Mutating a minibinder against RNA polymerase I subunit rpa49

A loop phenylalanine, with an aspartate beside it, offers an aromatic ring for a binder to pack against on rpa49, a subunit of DNA-directed RNA polymerase I from Brassicaceae. All structures and binding effects here are computed, not measured, and may be mistaken.

The target, possibly one domain of the protein: MQEKKRRARNLGDDAEALDGGRLYRIDVNASALEGTTAVVARNIPPHHDASATTPINAYPIEKIIDSGEWDFLPDVYRLLGQEAGATTDAYPVFVRNRLDMVRDIRDEAEKQTVCSVLSLLTHLVKFKDLNSMNGFDSAKNHKFPPIIRQKCKTLFKDSDVERMPAEKINLLISYVLVLVLYVDRFKTDPKDIATDLRMDKFVLRNQFENLGCKFSRENKNSLAILPVPLKFPPENMRKKRRFR

The starting 69-residue binder: MDAFLRFIQRLANNPGFSPEFRDKVRSFLSTYLALMAERERTGSSETERDLELARKSFRRFLEKYRAEQ

This is the structural model for those sequences.
Amino acid sequence: MQEKKRRARNLGDDAEALDGGRLYRIDVNASALEGTTAVVARNIPPHHDASATTPINAYPIEKIIDSGEWDFLPDVYRLLGQEAGATTDAYPVFVRNRLDMVRDIRDEAEKQTVCSVLSLLTHLVKFKDLNSMNGFDSAKNHKFPPIIRQKCKTLFKDSDVERMPAEKINLLISYVLVLVLYVDRFKTDPKDIATDLRMDKFVLRNQFENLGCKFSRENKNSLAILPVPLKFPPENMRKKRRFR
Amino acid sequence: MDAFLRFIQRLANNPGFSPEFRDKVRSFLSTYLALMAERERTGSSETERDLELARKSFRRFLEKYRAEQ
């Protein structure tokens, strides 16, 4: 008589039989809409955790790359499997300079994760190039997987306007910088990504600070570090340029 | 309605699963719906490969979930 526990287990073989219910509808855009609303306030990824005690939990990668999207980001992993001497000229400098490090990652699941992150980073940099007012042709031949193209449009283009507005460009940059921090274990030199984003690194520093980063001097390099819990700058600090 | 789509929707709406599991299922559902819309728009063979990849990706997710139970 005590087999009720087996009936509480559900899943698997019965799933195909269930259909039809007004509760089955899933709003494809719900999470993107929530993200857009939260981001407008500070132009950073909306599903961060300001109270996290580790940097990786402050900007959880699973809130940036949704579970269903991971397998559509194979680009960098495939690049690692190509013959030595294969050209990487189409990839961001940030990505090119880290291929050897990624190749040496011993844990295969970690290697695949970092490769997927670098693949999304590449798509975001190219999306910015295609859709900014500067109109760079370098991204013209870049192939976006359809699901990644749709993700970018949902996050960064609210309308059929030909170019992204400045706030959406800043949001895209903030996503790129979180991916940069993830790959560099939350301590990064902005030089490479500043080149890829076509930005002055001092201007880009403000974008890192809006994420909660601080800058630390090591040798002659200035490194962005993400302290936790997150502390965001006051509004008046985001423009530390003219006073000096 | 596509049998895979019906299956995934059933899992997404079943309160017998944790909110964390259902959120992941909804992500796979959202991806699949977006690819179905793209198939309607283009009719290309690349979209059919992407739909098959999405189905395989979800099946792998479920296999991992069952193994962890």

In the starting model, binder helix 2 runs across target Ser67, Gly68, Phe72, Pro146 and Ile147. Helix 3 meets target Asp71 and Phe72, while helix 1 lies against the target's N-terminal stretch. Each step mutates the running best, initially this design, and is judged against it. Residues belong to the binder unless marked as the target's.

Step 1. The mutations are p.Arg6Lys, p.Gln9Val, p.Arg26Tyr and p.Asp50Phe. Arg6 touches target Leu18 and forms a salt bridge with target Asp19, Gln9 meets target Tyr24, Asp50 meets target Phe72, and Arg26 has no regular partner. Predicted binding is weaker. The binder sits differently, with Val9 on target Ile26 and Val28, Tyr26 on target Val28 and Leu33, and Phe50 on target Phe72 and Pro146. Lys6 loses the salt bridge, which the added hydrophobic packing may not repay.

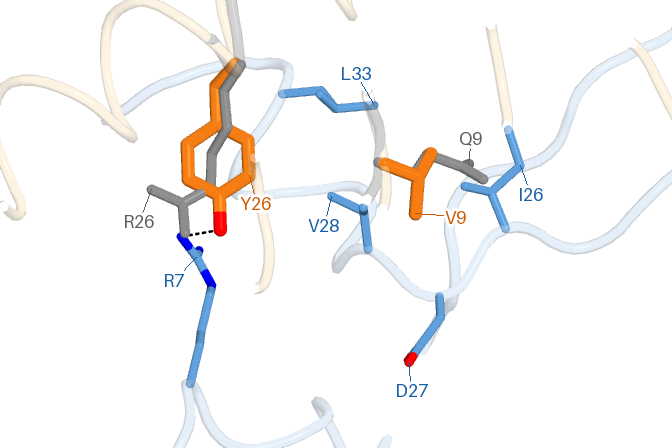
Mutations p.Arg26Tyr and p.Gln9Val near target Ile26, Val28 and Leu33, with old side chains gray, new ones orange and target residues blue. These views use one predicted model apiece and draw its polar contacts as dashes; the discussion ignores those that don't recur across predictions.

Step 2. Here p.Phe28His changes a ring resting on target Ser67 and Gly68, and p.Arg59Gln changes a residue outside the interface. The result is a predicted gain, and this becomes the running best. His28 keeps the packing and adds hydrogen bonds to the backbone and side chain of target Ser67, while Gln59 makes no contact. A polar ring plausibly suits this polar patch, though neither mutation is tested alone.

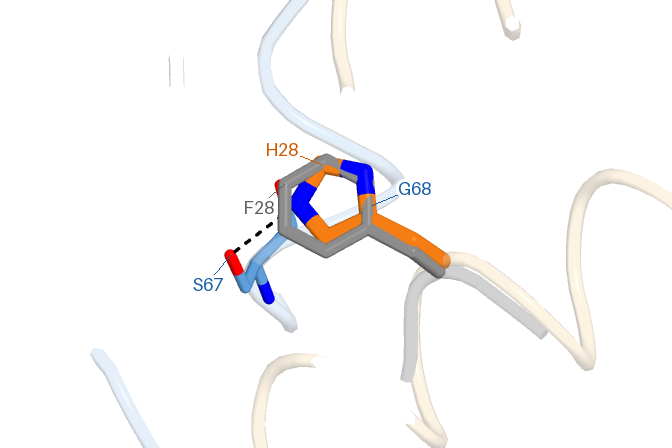
Mutation p.Phe28His beside target Ser67 and Gly68.

Step 3. Mutations p.Asp23Glu and p.Leu29Ala alter helix 2 residues with no lasting target contact in the running best. Predicted binding is about the same, so neither is kept. Glu23 forms a salt bridge with target Lys63, while Ser27 stops packing against target Ser67. A peripheral charge pair may be worth little in competition with water.

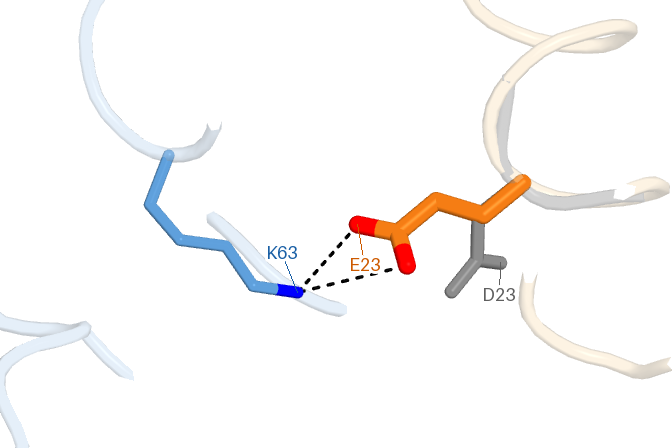
Mutation p.Asp23Glu with target Lys63.

Step 4. Next come p.Ser27Ala and p.Arg60His. Ser27 hydrogen-bonds to the backbone of target Ser67 and Gly68, and Arg60 forms a salt bridge with target Asp71. The pair brings a predicted loss. Ala27 still touches target Ser67 but has no hydroxyl to offer, and His60 is out of contact. Either missing polar link could be responsible.

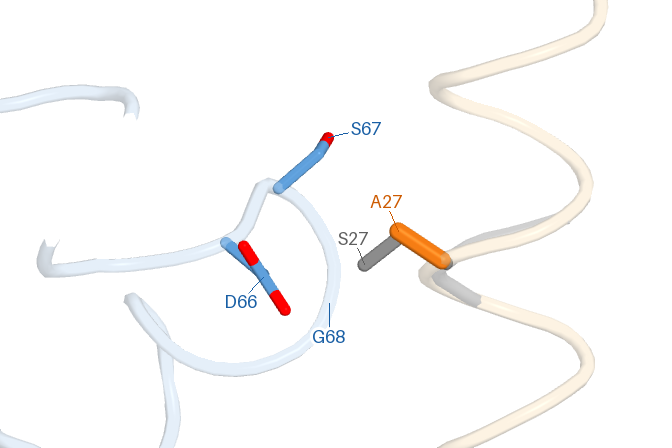
Mutation p.Ser27Ala near target Asp66, Ser67 and Gly68.

Step 5. This step combines p.Arg41Lys, p.Glu46Ala, p.Leu53Ile and p.Phe61Leu. Arg41 lies near the like-charged target Arg149, Glu46 pairs with target Lys143, Leu53 covers target Asp71 and Phe72, and Phe61 grazes target Ser67. The prediction hardly moves, and the running best stays. Ile53 and Leu61 keep the old contacts, while Ala54 leaves target Phe72. A repulsion and a salt bridge both disappear, perhaps cancelling out.

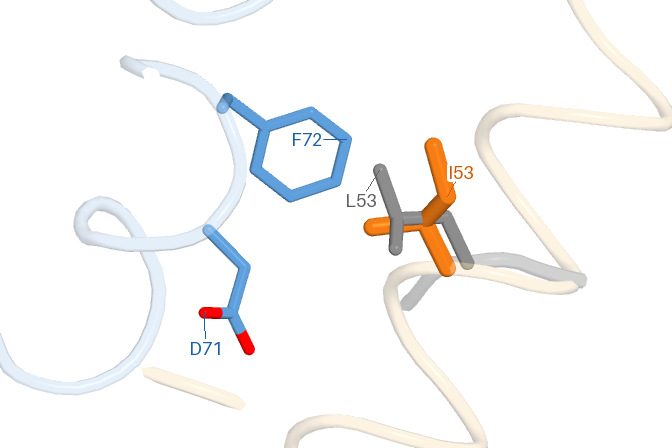
Mutation p.Leu53Ile beside target Asp71 and Phe72.

Step 6. In helix 3, p.Leu53Ser and p.Ala54Val replace neighbours that both touch target Phe72, with Leu53 also reaching target Asp71. Predicted binding is far weaker. The binder cannot be placed reliably, so its new contacts are unknown. Serine may strip hydrophobic cover from the ring, or branched valine may crowd it.

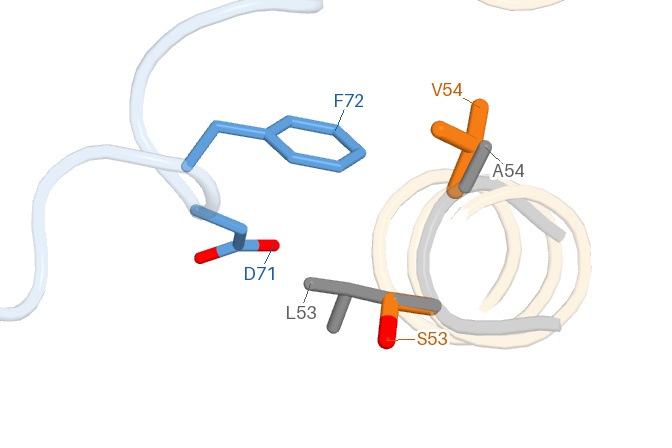
Mutations p.Leu53Ser and p.Ala54Val, overlaid on the earlier pose, with target Asp71 and Phe72.

Step 7. The mutations are p.Gln9Ile, p.Ser30Ile, p.Ala34Ile and p.Ser45Ala. Of the old residues, only Ala34 in helix 2 now reaches the site, brushing target Ile147 and Gln150. Predicted binding is stronger, and all four join the running best. Ile34 packs against both partners, and Leu35 gains target Pro146 as the pose shifts. The other three remain out of contact, so filling space at position 34 is the likeliest explanation, though it is not isolated.

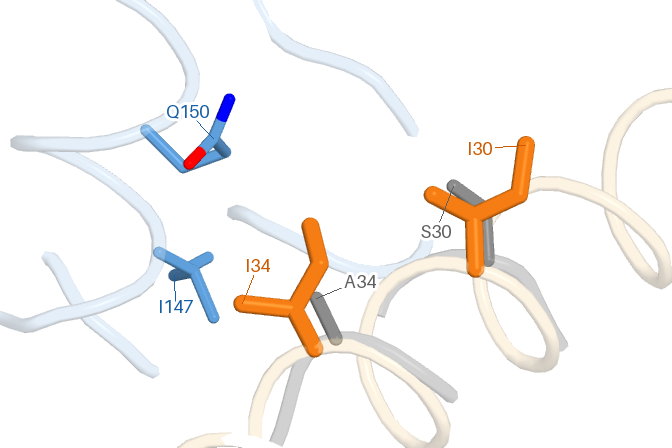
Mutations p.Ala34Ile and p.Ser30Ile with target Ile147 and Gln150.

Step 8. Mutations p.Lys24Ala, p.Asp50Glu, p.Leu53Asp and p.Arg60Lys come together. Lys24 rests on target Ser67, Asp50 and Leu53 on target Phe72, and Leu53 and Arg60 engage target Asp71. A predicted loss follows. Ala24 and Glu50 make only glancing contacts, Asp53 keeps just target Phe72, and Lys60 forms no salt bridge. Adding an acid near target Asp71 while removing its positive partner is probably unfavorable.

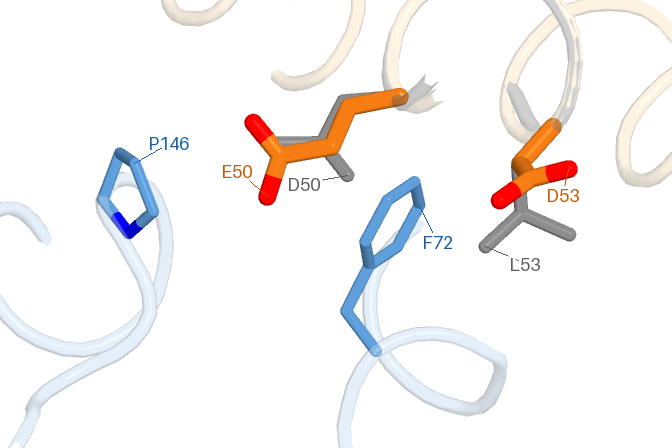
Mutations p.Leu53Asp and p.Asp50Glu near target Phe72 and Pro146.

Step 9. This step makes p.Lys24Asp, p.His28Phe, p.Thr31Ala and p.Leu53Ile. Lys24 and His28 meet target Ser67, and Leu53 covers target Asp71 and Phe72. Thr31 hydrogen-bonds to the target Gly68 backbone and touches target Phe72 and Ile147. Predicted binding is essentially unchanged, and nothing is carried forward. Phe28 and Ala31 lack the old hydrogen bonds, and Ile53 touches only target Phe72. Asp24 gains a hydrogen bond to target Ser67, but whether that compensates is unclear.

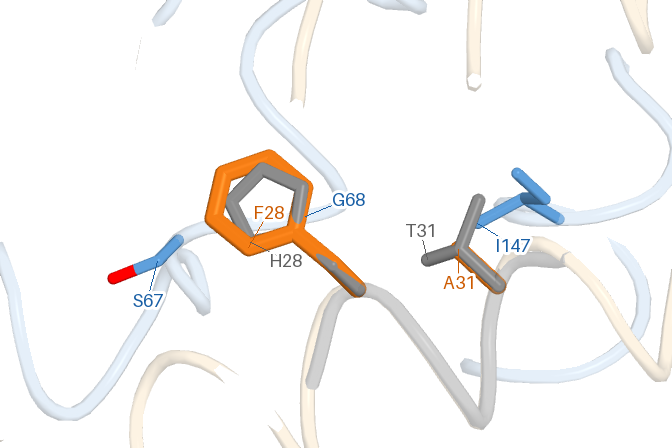
Mutations p.Thr31Ala and p.His28Phe with target Ser67, Gly68 and Ile147.

Step 10. Now p.Leu53Ile, at the contact with target Asp71 and Phe72, is paired with p.Lys56Asn, at a position with no partner. There is no clear predicted change, so the running best stands. Ile53 holds target Phe72 but not target Asp71, and Asn56 touches nothing. A similarly sized aliphatic side chain seems sufficient at position 53.

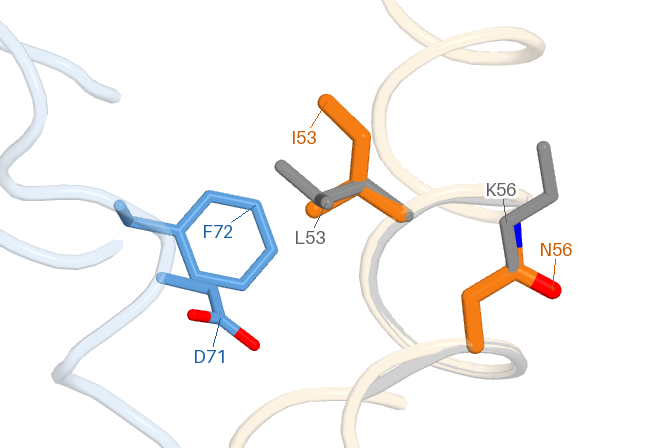
Mutations p.Leu53Ile and p.Lys56Asn with target Asp71 and Phe72.

Step 11. On their own, p.His28Phe and p.Thr31Ala replace residues that hydrogen-bond to target Ser67 and Gly68, respectively. Predicted binding stays level, and the pair is set aside. Phe28 lies against both target residues, Ala31 meets target Ile147, and Ile34 gains target Pro146. Those hydrogen bonds thus appear dispensable in this design, which cautions against crediting them alone for step 2.

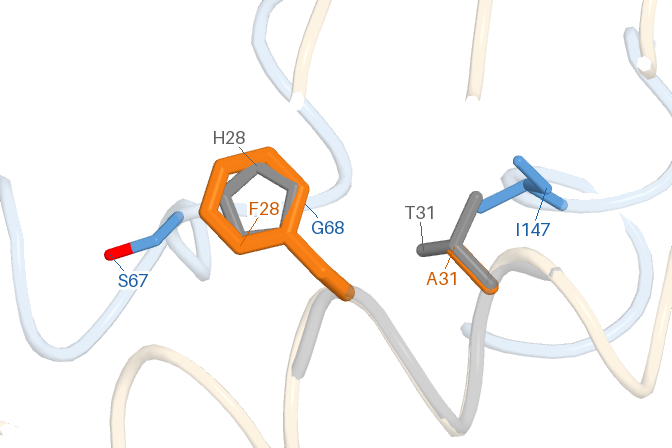
Mutations p.Thr31Ala and p.His28Phe near target Ser67, Gly68 and Ile147.

Step 12. Mutation p.Ile34Met changes the residue on target Ile147 and Gln150, and p.Leu53Tyr the one on target Asp71 and Phe72. Together they give a predicted loss. Both keep their partners, and Tyr53 adds a hydrogen bond to the target Asp71 backbone. However, Leu35 leaves target Pro146 and Asp50 leaves target Phe72, suggesting that longer side chains displace neighbouring contacts.

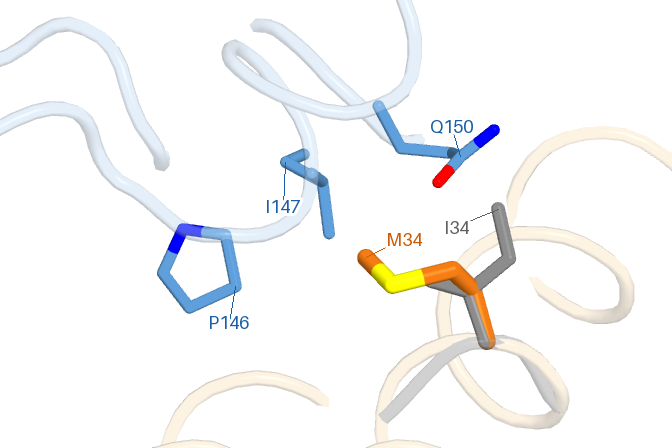
Mutation p.Ile34Met with target Pro146, Ile147 and Gln150.

Step 13. The set is p.His28Leu, p.Thr31Glu, p.Ile34Gln and p.Arg60Asn. In that order, the old residues' partners include target Ser67, Gly68, Ile147 and Asp71. The predicted loss is large, and no dependable pose emerges. Possible causes include burying a charge at position 31, making position 34 polar and giving up the Arg60 salt bridge.

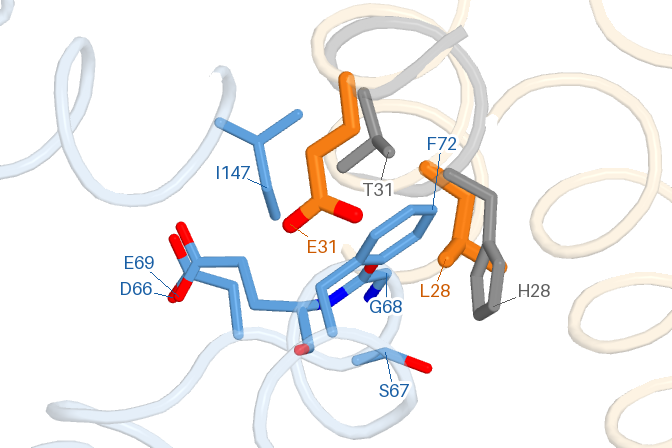
Mutations p.Thr31Glu and p.His28Leu, overlaid on the earlier pose, near target Ser67, Gly68, Phe72 and Ile147.

Step 14. Here the mutations are p.His28Phe, p.Thr31Asn, p.Ile34Val and p.Thr42Ala, all in helix 2. His28 and Thr31 bond to target Ser67 and Gly68, Ile34 rests on target Ile147 and Gln150, and Thr42 is free. Predicted binding weakens. Phe28 keeps the packing, Asn31 touches only target Ile147, and Val34 trades that residue for target Pro146. Ser27 loses both hydrogen bonds to the target backbone, which may help explain the difference from step 11.

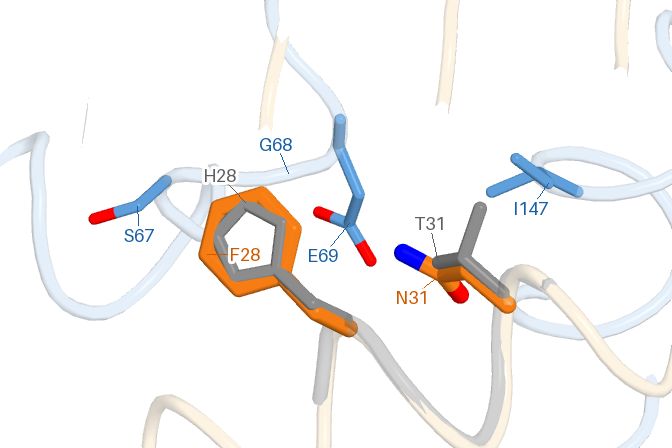
Mutations p.Thr31Asn and p.His28Phe with target Ser67, Gly68, Glu69 and Ile147.

Step 15. Mutations p.Leu53Tyr and p.Ala54Leu enlarge two residues that lie on target Phe72. Predicted binding is much weaker. Both still touch the ring, Tyr53 bonds to the target Asp71 backbone, and Asp50 again loses its contact. Since Tyr53 accompanies a smaller loss in step 12, bulk at position 54 is a likely extra burden.

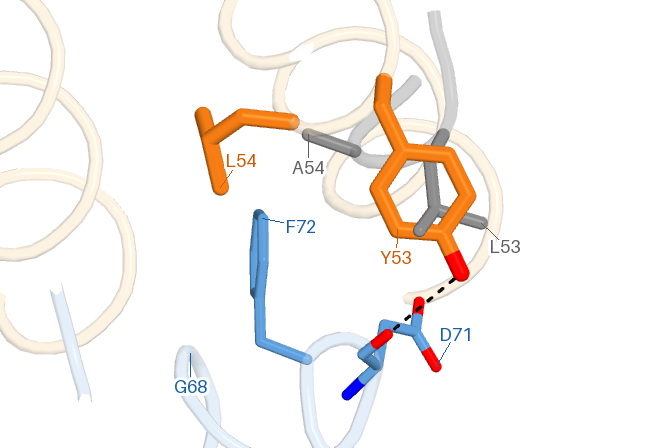
Mutations p.Leu53Tyr and p.Ala54Leu with target Gly68, Asp71 and Phe72.

Step 16. This step brings p.His28Gln, p.Asp50Leu, p.Ala54Ile and p.Ser57Asn. His28 hydrogen-bonds to target Ser67 and Ser57 to target Asp71, while Asp50 and Ala54 touch target Phe72. A large predicted loss results, with no trustworthy placement of the binder. Crowding at position 54 would fit steps 6 and 15, although any of the four may contribute.

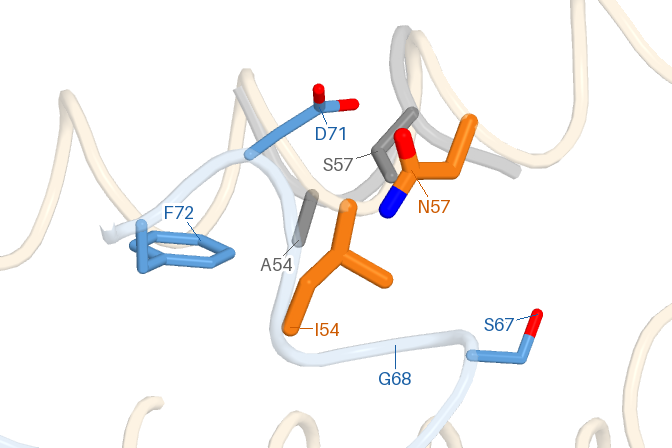
Mutations p.Ser57Asn and p.Ala54Ile, overlaid on the earlier pose, near target Ser67, Gly68, Asp71 and Phe72.

Step 17. With p.Lys24Thr and p.Asp50Val, the residues replaced rest on target Ser67 and Phe72, respectively. Predicted binding falls sharply. Thr24 only skims its partner, while Val50 keeps the ring. His28 loses its bond to the target Ser67 backbone, Leu53 leaves target Asp71, and Ala54 leaves target Phe72. Both new side chains branch near the backbone and may disturb how the helices sit.

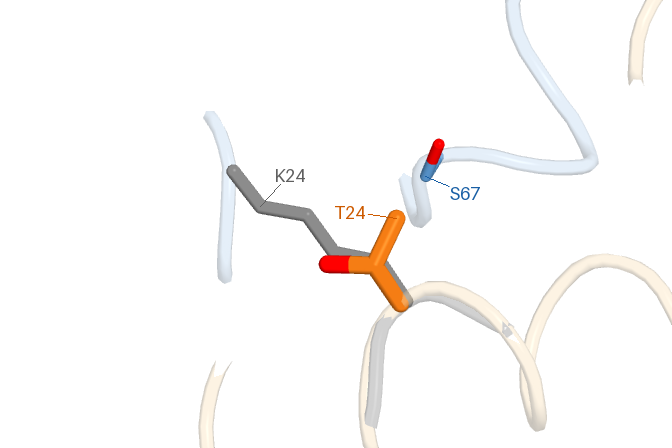
Mutation p.Lys24Thr beside target Ser67.

Step 18. The mutations are p.His28Tyr, p.Glu38Met, p.Leu53Met and p.Arg60Tyr. His28 bonds to target Ser67, Leu53 covers target Asp71 and Phe72, and Glu38 and Arg60 form salt bridges with target Arg149 and Asp71. The outcome is a large predicted loss. Tyr28 keeps the backbone hydrogen bond, Met38 lies on target Pro146 and Gln150, Met53 keeps only target Phe72, and Tyr60 has no partner. Losing both salt bridges is a plausible cause.

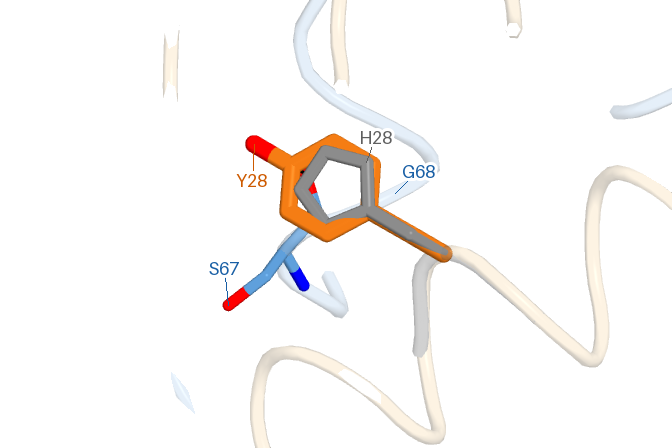
Mutation p.His28Tyr beside target Ser67 and Gly68.

The best design overall comes from step 7, and its predicted binding is far stronger than that of the start. It carries p.Phe28His and p.Arg59Gln, together with p.Gln9Ile, p.Ser30Ile, p.Ala34Ile and p.Ser45Ala.

Its sequence: MDAFLRFIIRLANNPGFSPEFRDKVRSHLITYLILMAERERTGSAETERDLELARKSFQRFLEKYRAEQ

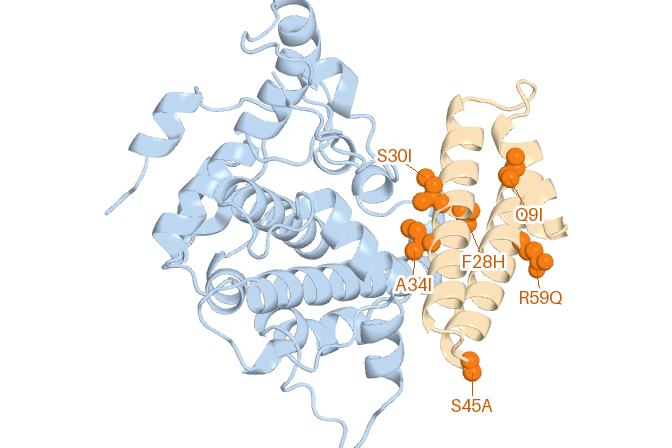
The final complex, with the target pale blue, the binder pale orange and side chains that differ from the start as orange spheres.

The predictions favor a binder that grips target Phe72 between helices 2 and 3, using Thr31, Leu35, Asp50, Leu53 and Ala54. Leucine or isoleucine suits position 53, while position 54 appears to need a small side chain. Isoleucine is the preferred residue tried at position 34, against target Ile147 and Gln150.

Around this core, the favored design has Ser27 bonding to the backbone of target Ser67 and Gly68, Ser57 and Arg60 holding target Asp71, and Glu38 pairing with target Arg149. His28 and Thr31 fit well, although phenylalanine and alanine together do about as well.

The predictions argue against enlarging Ala54, putting serine, aspartate or tyrosine at position 53, and replacing Asp50 or Arg60. Each of these changes accompanies a predicted loss whenever it is tried, though always alongside other mutations.